# Design review of a minibinder against a bacterial PhnB-like domain-containing protein

Target, a bacterial PhnB-like domain-containing protein or one domain of it: MTSVRPHLWFGNNQAAEAARFYAEHIPESSVTNVLTAPDGVPGVTEGSEFIVEFTVAGLPVIGLNADTTLSLDDAFSFYLRVETQDEVDRYWELLTADGGAPGPCGWCRDRFGVSWQVIPERLEELCGDYSTDANKRAMAAMLQMGKIDIATLEQAHAGEP

Starting binder, 63 residues: GRRLSLHDVRYLALILSRLGGDEALIERARRLLVDFVLEADDDDEEMYRELMSAVREAVESSQ

The two are predicted to dock like this:
Amino acid sequence: MTSVRPHLWFGNNQAAEAARFYAEHIPESSVTNVLTAPDGVPGVTEGSEFIVEFTVAGLPVIGLNADTTLSLDDAFSFYLRVETQDEVDRYWELLTADGGAPGPCGWCRDRFGVSWQVIPERLEELCGDYSTDANKRAMAAMLQMGKIDIATLEQAHAGEP
Amino acid sequence: GRRLSLHDVRYLALILSRLGGDEALIERARRLLVDFVLEADDDDEEMYRELMSAVREAVESSQ
Repeated sequence: MTSVRPHLWFGNNQAAEAARFYAEHIPESSVTNVLTAPDGVPGVTEGSEFIVEFTVAGLPVIGLNADTTLSLDDAFSFYLRVETQDEVDRYWELLTADGGAPGPCGWCRDRFGVSWQVIPERLEELCGDYSTDANKRAMAAMLQMGKIDIATLEQAHAGEP
Repeated sequence: GRRLSLHDVRYLALILSRLGGDEALIERARRLLVDFVLEADDDDEEMYRELMSAVREAVESSQ
């Protein structure tokens, strides 16, 4: 059966650390295999954690540790769709702590250089139509946020200050 | 007229947050994005063009 999964080149050589971090903290996440480097591979230290197979939130991923001038950037991101404010708060704190960084409108980058979008379903519901004044108010409120605050979106949508 | 989806708006916000060029151009583009979201009607091509021009100028200043 044909299949596909993302293959991420960690130019900072943190693929194994990233996979273990996700496995520890994100449901439906695990490290499924770690292949160590053989002798003689350019840009790779013999015996290092070279290829890391893992699952993050149910999605199979391959991480590659090898020297490169490339770096992970916002061209790839995990779109983490959640239901509750507690989930937003938990993932935002998890991903932005200890070398991570917040970004606008639900975007952030974790300590390993991986980009994420932490998006509650309610954001899509309140903003997605764009054609109503209520949706426009919710979207404008979102533009003032990094971490998404559902109550603030609902207040703006309803016309509350 | 042009419309911006939730994904478009969030994308524009992201790229403006990542630019390192002319800060005045970036801030103007941010202001226009908020103005467009709040004020633009479906047929407001002038606001759309003004926003996209400001974003383009901000992006070019970071090159």

The target's site spans helices, strands and loops. The helices supply nonpolar residues such as L123, M139, M142 and L143, along with the charged K136. The strands include Y79, P104, W107 and R109, and the loops add D74, C105 and Y130. All structures and binding effects described here are computed; none has been measured.

## Step 1: R56->Q

R56->Q, in the binder's helix 3, leaves the prediction essentially unchanged. It removes a positive charge but keeps a long polar side chain. Neither version settles into a reliable position on the target, so there are no contacts to compare, and the starting design remains the running best.

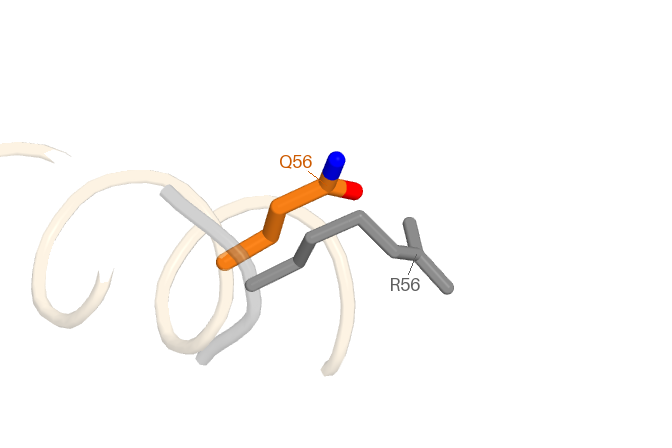
R56->Q, with the old side chain in gray and the new in orange; target residues are blue in close-ups, though none is near enough to appear here. The close-ups each come from a single predicted structure, whose polar contacts are dashed; a bond that most other predictions lack is treated as absent in the text.

## Step 2: L14->I

L14->I, in helix 1, comes out behind in the prediction and is dropped. Isoleucine is the same size as leucine but branches next to the backbone, which generally suits a helix less well. That may contribute, though neither design docks clearly enough for contacts to explain the loss.

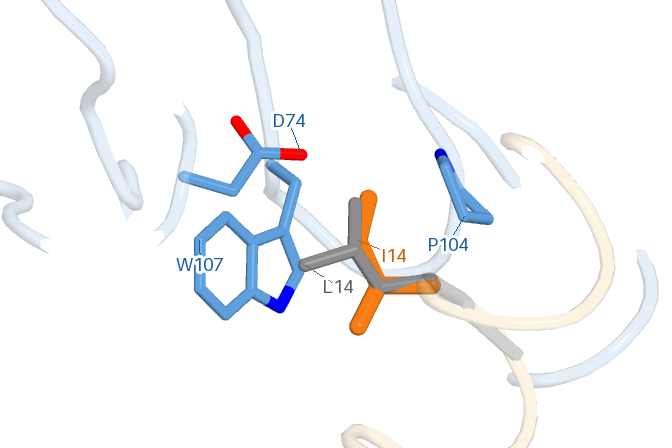
L14->I beside target D74, P104 and W107.

## Step 3: V37->W

With V37->W in helix 2, the modelled interaction gets weaker. A large aromatic ring replaces a small branched side chain, and the binder's placement stays unresolved. The extra nonpolar bulk does not help, for reasons that remain unclear, and V37 is retained.

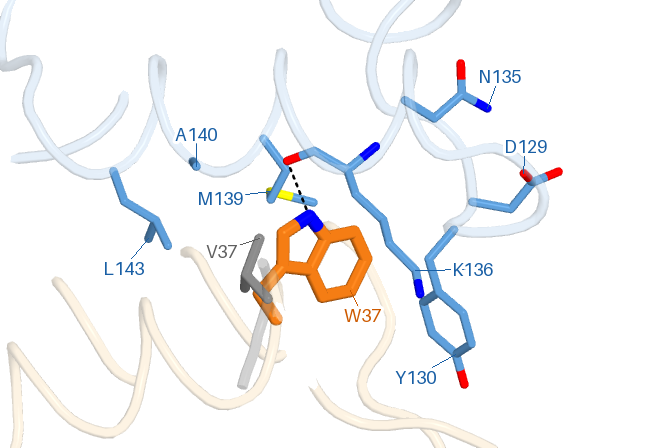
V37->W with nearby target residues, including Y130, K136, M139 and L143.

## Step 4: V9->I

V9->I, in helix 1, gives a predicted gain and becomes the running best. The binder now takes up a well-defined position, with I9 resting against target M139 and L143. Isoleucine is just one carbon larger than valine, and that extra reach plausibly lets it fit against this nonpolar stretch of target helix.

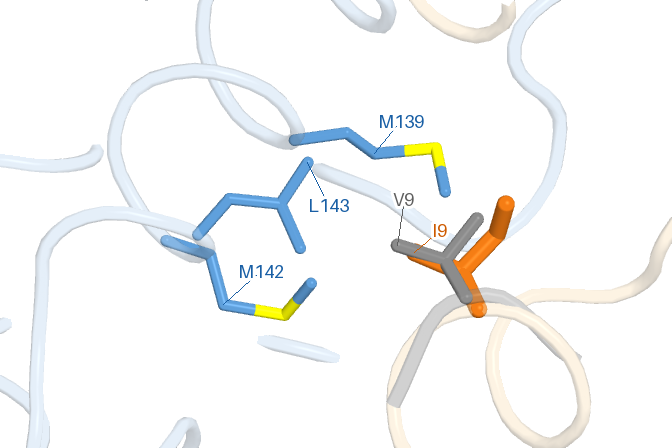
V9->I next to target M139, M142 and L143.

## Step 5: R10->I/F36->K

R10->I/F36->K, in helices 1 and 2 respectively, brings a large predicted loss. In the running best, R10 hydrogen-bonds to target Q117 and the C105 backbone while lying against C105, I119 and M142. Binder F36 meets target Y130. The new design has no dependable docking position. Either the shorter side chain at 10 or the swap of a ring for a charge at 36 could be responsible, and neither is kept.

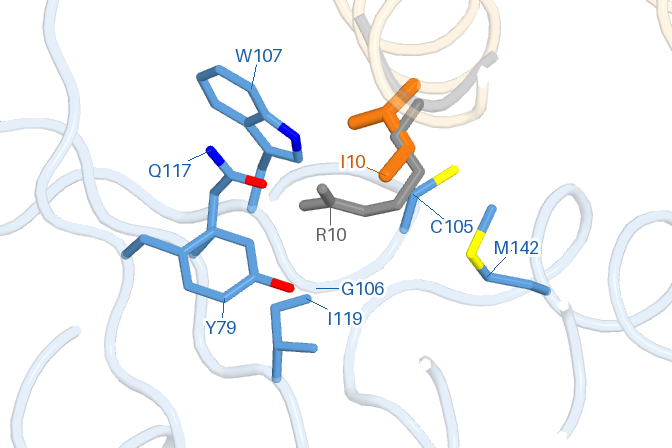
R10->I among target residues including C105, Q117, I119 and M142.

## Step 6: I9->A

The modelled interaction weakens with I9->A. Alanine strips away most of the helix 1 side chain that meets target M139 and L143, and the binder no longer holds a clear position. Since both alanine and valine trail isoleucine, this spot appears to need enough nonpolar length to reach the target. I9 stays.

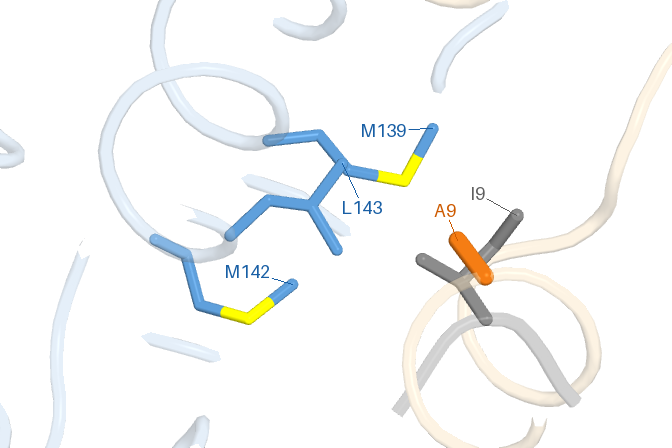
I9->A facing target M139, M142 and L143.

## Step 7: R10->E

R10->E comes out far behind in the prediction and is discarded. Glutamate cannot donate hydrogen bonds as arginine does to target Q117 and the C105 backbone, and it would bring a negative charge near the target's nonpolar I119 and M142. Both are plausible penalties, though the variant yields no reliable complex in which to check them.

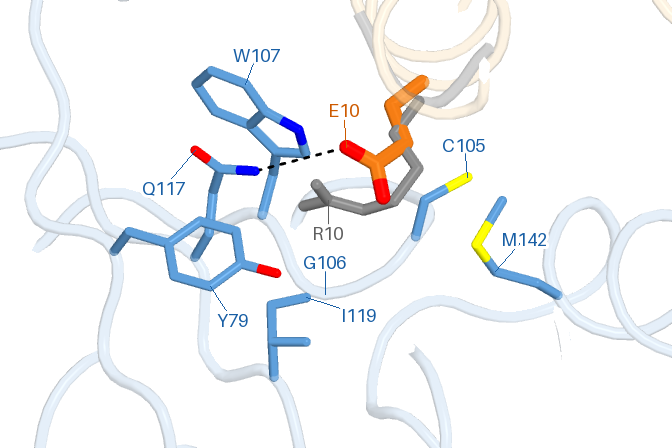
R10->E with target residues including Y79, C105, Q117, I119 and M142.

## Step 8: L4->M/L14->R

A predicted loss follows L4->M/L14->R, so both leucines stay. Binder L4, in the loop before helix 1, hydrogen-bonds to target Y130 through its backbone, as methionine could in principle also do. Binder L14 nestles against target D74, P104 and W107. After the changes, the binder's placement is uncertain. Arginine may suit the proline and tryptophan rings less well than compact leucine does, but its effect is not isolated.

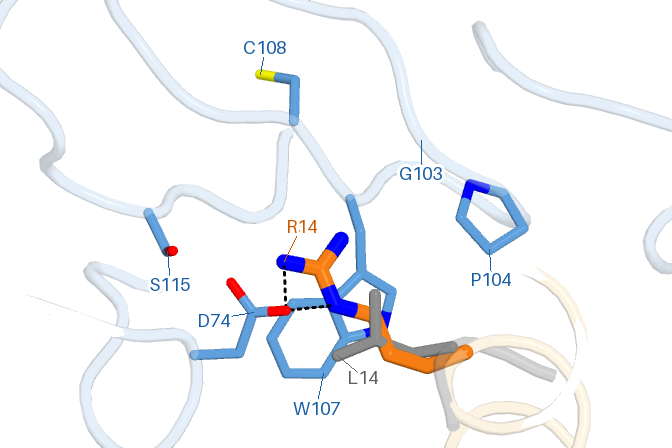
L14->R near target residues including D74, P104 and W107.

## Step 9: H7->V/L38->D

H7->V/L38->D makes the modelled interaction weaker, and the running best stands. Beforehand, H7 in helix 1 lies against target Y79, and L38 in helix 2 against target K136 and A140. Afterwards, no clear binding arrangement emerges. Valine gives up a ring beside the tyrosine and aspartate gives up nonpolar surface, so either could contribute.

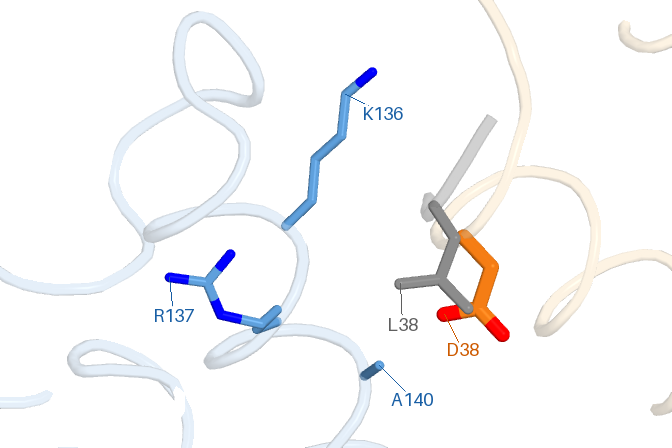
L38->D beside target K136, R137 and A140.

## Step 10: R10->M/F36->Y

R10->M/F36->Y produces a large predicted gain, and both changes join I9 in the running best. M10 gives up arginine's hydrogen bonds and its contact with target I119, but stays against target C105 and M142, reaches L123 and forms a backbone hydrogen bond to W107. Binder Y36 only grazes target Y130, where phenylalanine made fuller contact.

Elsewhere, binder Y11 now meets target W107, and binder R3 hydrogen-bonds to the target's Y130 backbone, although it also nears the like-charged K136. Binder L6 loses contact with target C127. Flexible, uncharged methionine may suit the largely nonpolar surroundings of position 10 better than arginine, but the gain belongs to the pair of changes.

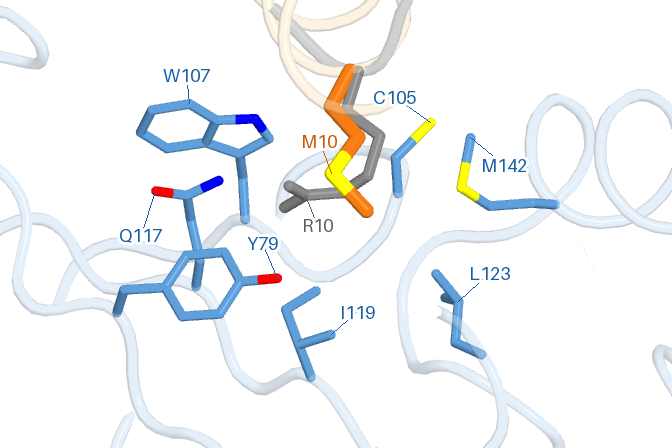
R10->M among target residues including C105, W107, L123 and M142.

## Step 11: L14->A/R18->K

With L14->A/R18->K, both in helix 1, the modelled interaction gets much weaker. A14 still touches target W107 but no longer reaches D74 or P104, and binder A40 loses its backbone hydrogen bond to target K136. K18 preserves the salt bridge to target D74 and remains near the target's positive R109. Lost packing at 14 is therefore the likelier cause, though the pairing leaves this unproven. Neither change is kept.

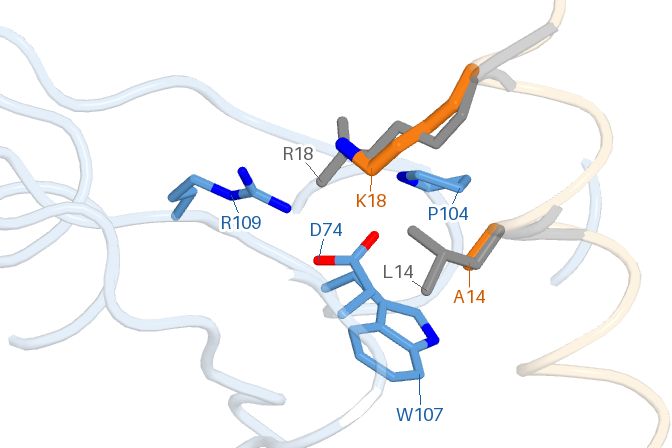
L14->A/R18->K with target D74, P104, W107 and R109.

## Step 12: S5->I

S5->I, in the loop leading into helix 1, falls far behind in the prediction. Both side chains merely brush target Y130, but several other contacts disappear: binder R3's hydrogen bond to the target Y130 backbone, binder L6's packing against target E124, and binder M10's backbone hydrogen bond to target W107. Serine often caps the start of a helix, so isoleucine may disturb how this whole segment sits. S5 is retained.

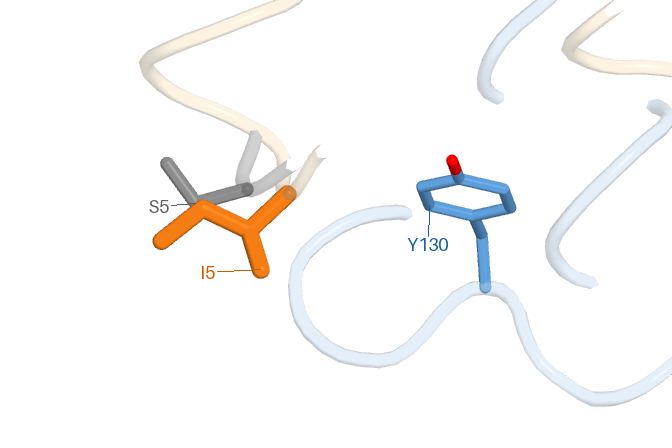
S5->I beside target Y130.

## Step 13: S17->N/L38->K

The result of S17->N/L38->K is a predicted loss, and the pair is dropped. In helix 1, N17 touches target P104 as serine does. In helix 2, K38 keeps contact with target A140 but loses leucine's packing and backbone hydrogen bond with target K136. Repulsion between the two lysines is possible, but aspartate at 38 also accompanies a loss, making the missing leucine a more consistent explanation. Neither replacement is tested alone.

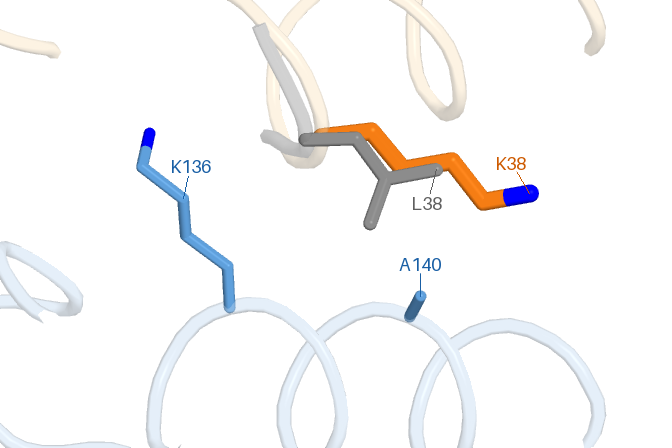
L38->K next to target K136 and A140.

## Step 14: Y11->R

Y11->R, in helix 1, comes out ahead in the prediction and is carried into the running best. Arginine keeps tyrosine's contact with target W107 and adds a hydrogen bond to the backbone of target D74. Its long side chain seems able to do both jobs, lying along the aromatic ring while offering a hydrogen-bond donor to the neighbouring loop.

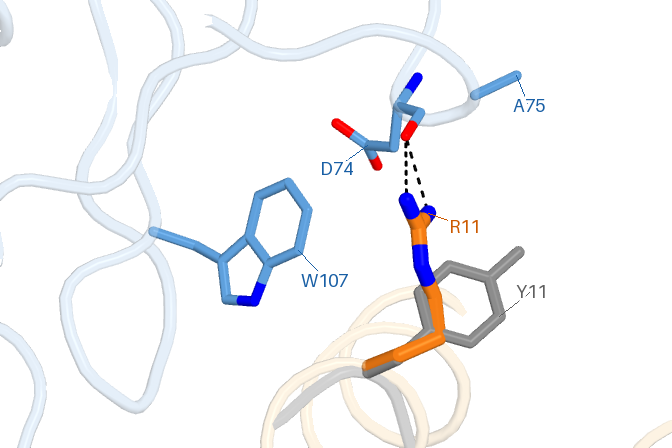
Y11->R with target D74, A75 and W107.

## Step 15: D41->E

D41->E makes no appreciable difference to the prediction, so D41 stays. This binder loop position has no lasting contact with the target in either form, which fits its indifference to a slightly longer acidic side chain.

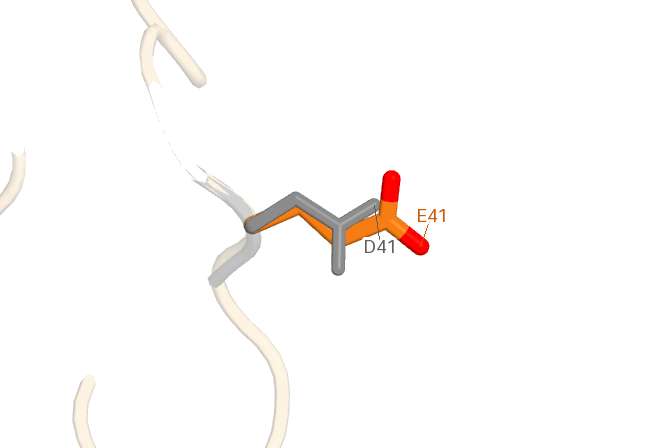
D41->E, with no target residue near enough to be drawn.

## Step 16: Y36->W/A40->E

Y36->W/A40->E finishes about level in the prediction and is not adopted. W36, in helix 2, hydrogen-bonds to target Y130, while E40, in the following loop, loses alanine's backbone hydrogen bond to target K136. Binder V37 gains packing with target Y130, and binder D42 forms a salt bridge with target K136. Binder R3 loses its hold on target Y130 but also escapes the like charge of K136. These exchanges appear to cancel.

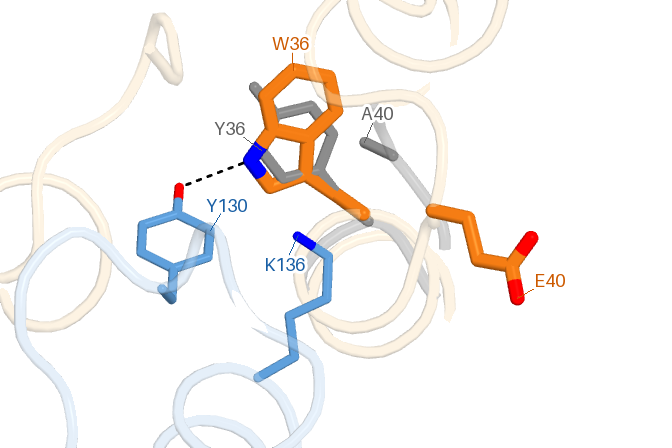
Y36->W/A40->E near target Y130 and K136, with the old binder laid onto the new pose.

## Step 17: Y48->Q

The modelled interaction holds steady with Y48->Q, in helix 3. Neither the aromatic ring nor the amide makes a persistent target contact, so there is probably little at stake for the interface. The running best keeps Y48.

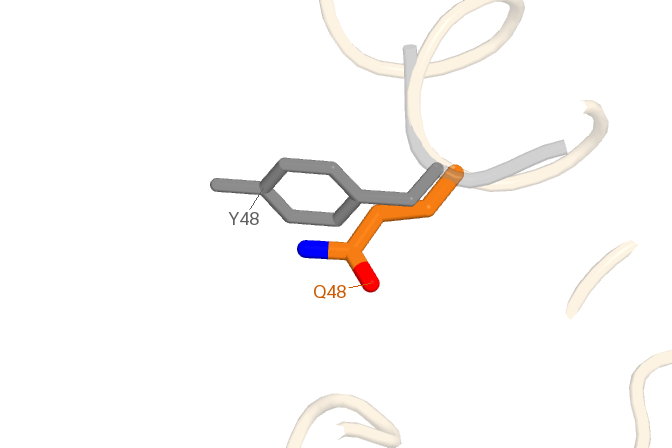
Y48->Q, with no target residue within drawing range.

## Step 18: R18->E/V34->Y

R18->E/V34->Y yields neither a clear predicted gain nor a loss, and the running best stands. In helix 1, R18 pairs with target D74 while sitting near the like-charged R109. E18 reverses this, pairing with target R109 while sitting near D74. In helix 2, Y34 rests on target A140 and L143, where valine only skims L143 and Q144, but binder V37 loses its backbone hydrogen bond to target K136. Each region seems to trade one benefit for another.

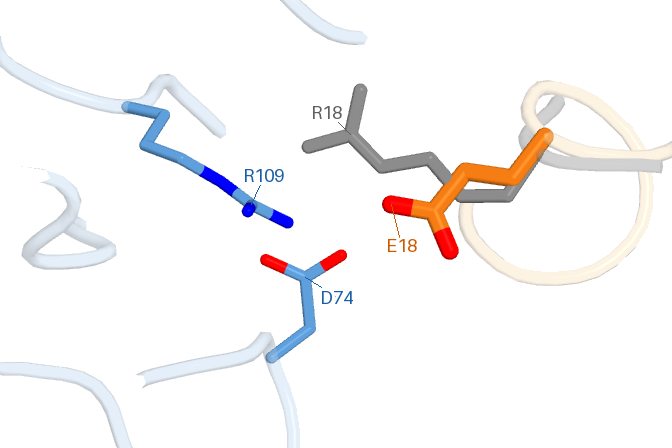
R18->E with target D74 and R109.

## The final design: V9->I/R10->M/Y11->R/F36->Y

The overall best is the design from step 14. It comes out far ahead of the start in the prediction and has a well-defined modelled interface.

Final sequence: GRRLSLHDIMRLALILSRLGGDEALIERARRLLVDYVLEADDDDEEMYRELMSAVREAVESSQ

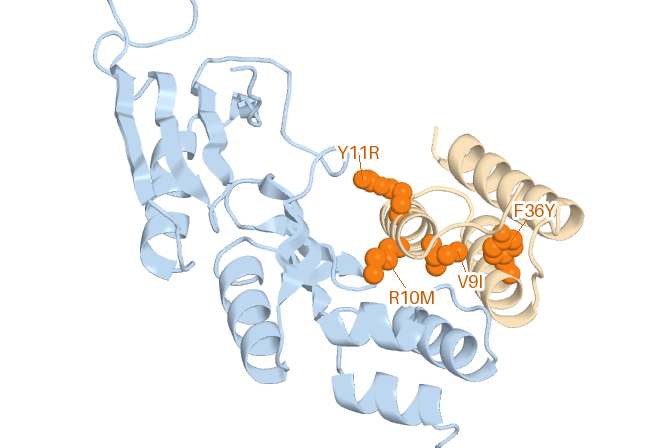
The whole final complex, with the target in pale blue, the binder in pale orange and the side chains that differ from the start as orange spheres.

## What this target wants from a binder

The predictions favor a nonpolar face on binder helix 1. I9 reaches target M139 and L143, and smaller residues fare worse. M10, favored together with Y36, meets target L123 and M142, as does the untested L6. L14 covers target P104 and W107, and every design replacing it falls behind. Beside this face, arginine is favored over tyrosine at 11, where it combines packing on target W107 with a hydrogen bond to the D74 backbone.

Helix 2 adds L33, V37 and L38 against the target helix bearing K136 to L143, while binder R3 and L4 hold the target's Y130 loop. The predictions favor keeping serine at 5, despite its minimal contact.

They argue against alanine at 9, glutamate at 10, isoleucine at 5 or 14 and tryptophan at 37, and, on evidence from paired changes only, against a charge at 38. Position 18 faces target charges of both signs and shows no clear preference. The changes tried at 41, 48 and 56, away from the interface, leave predicted binding about where it is.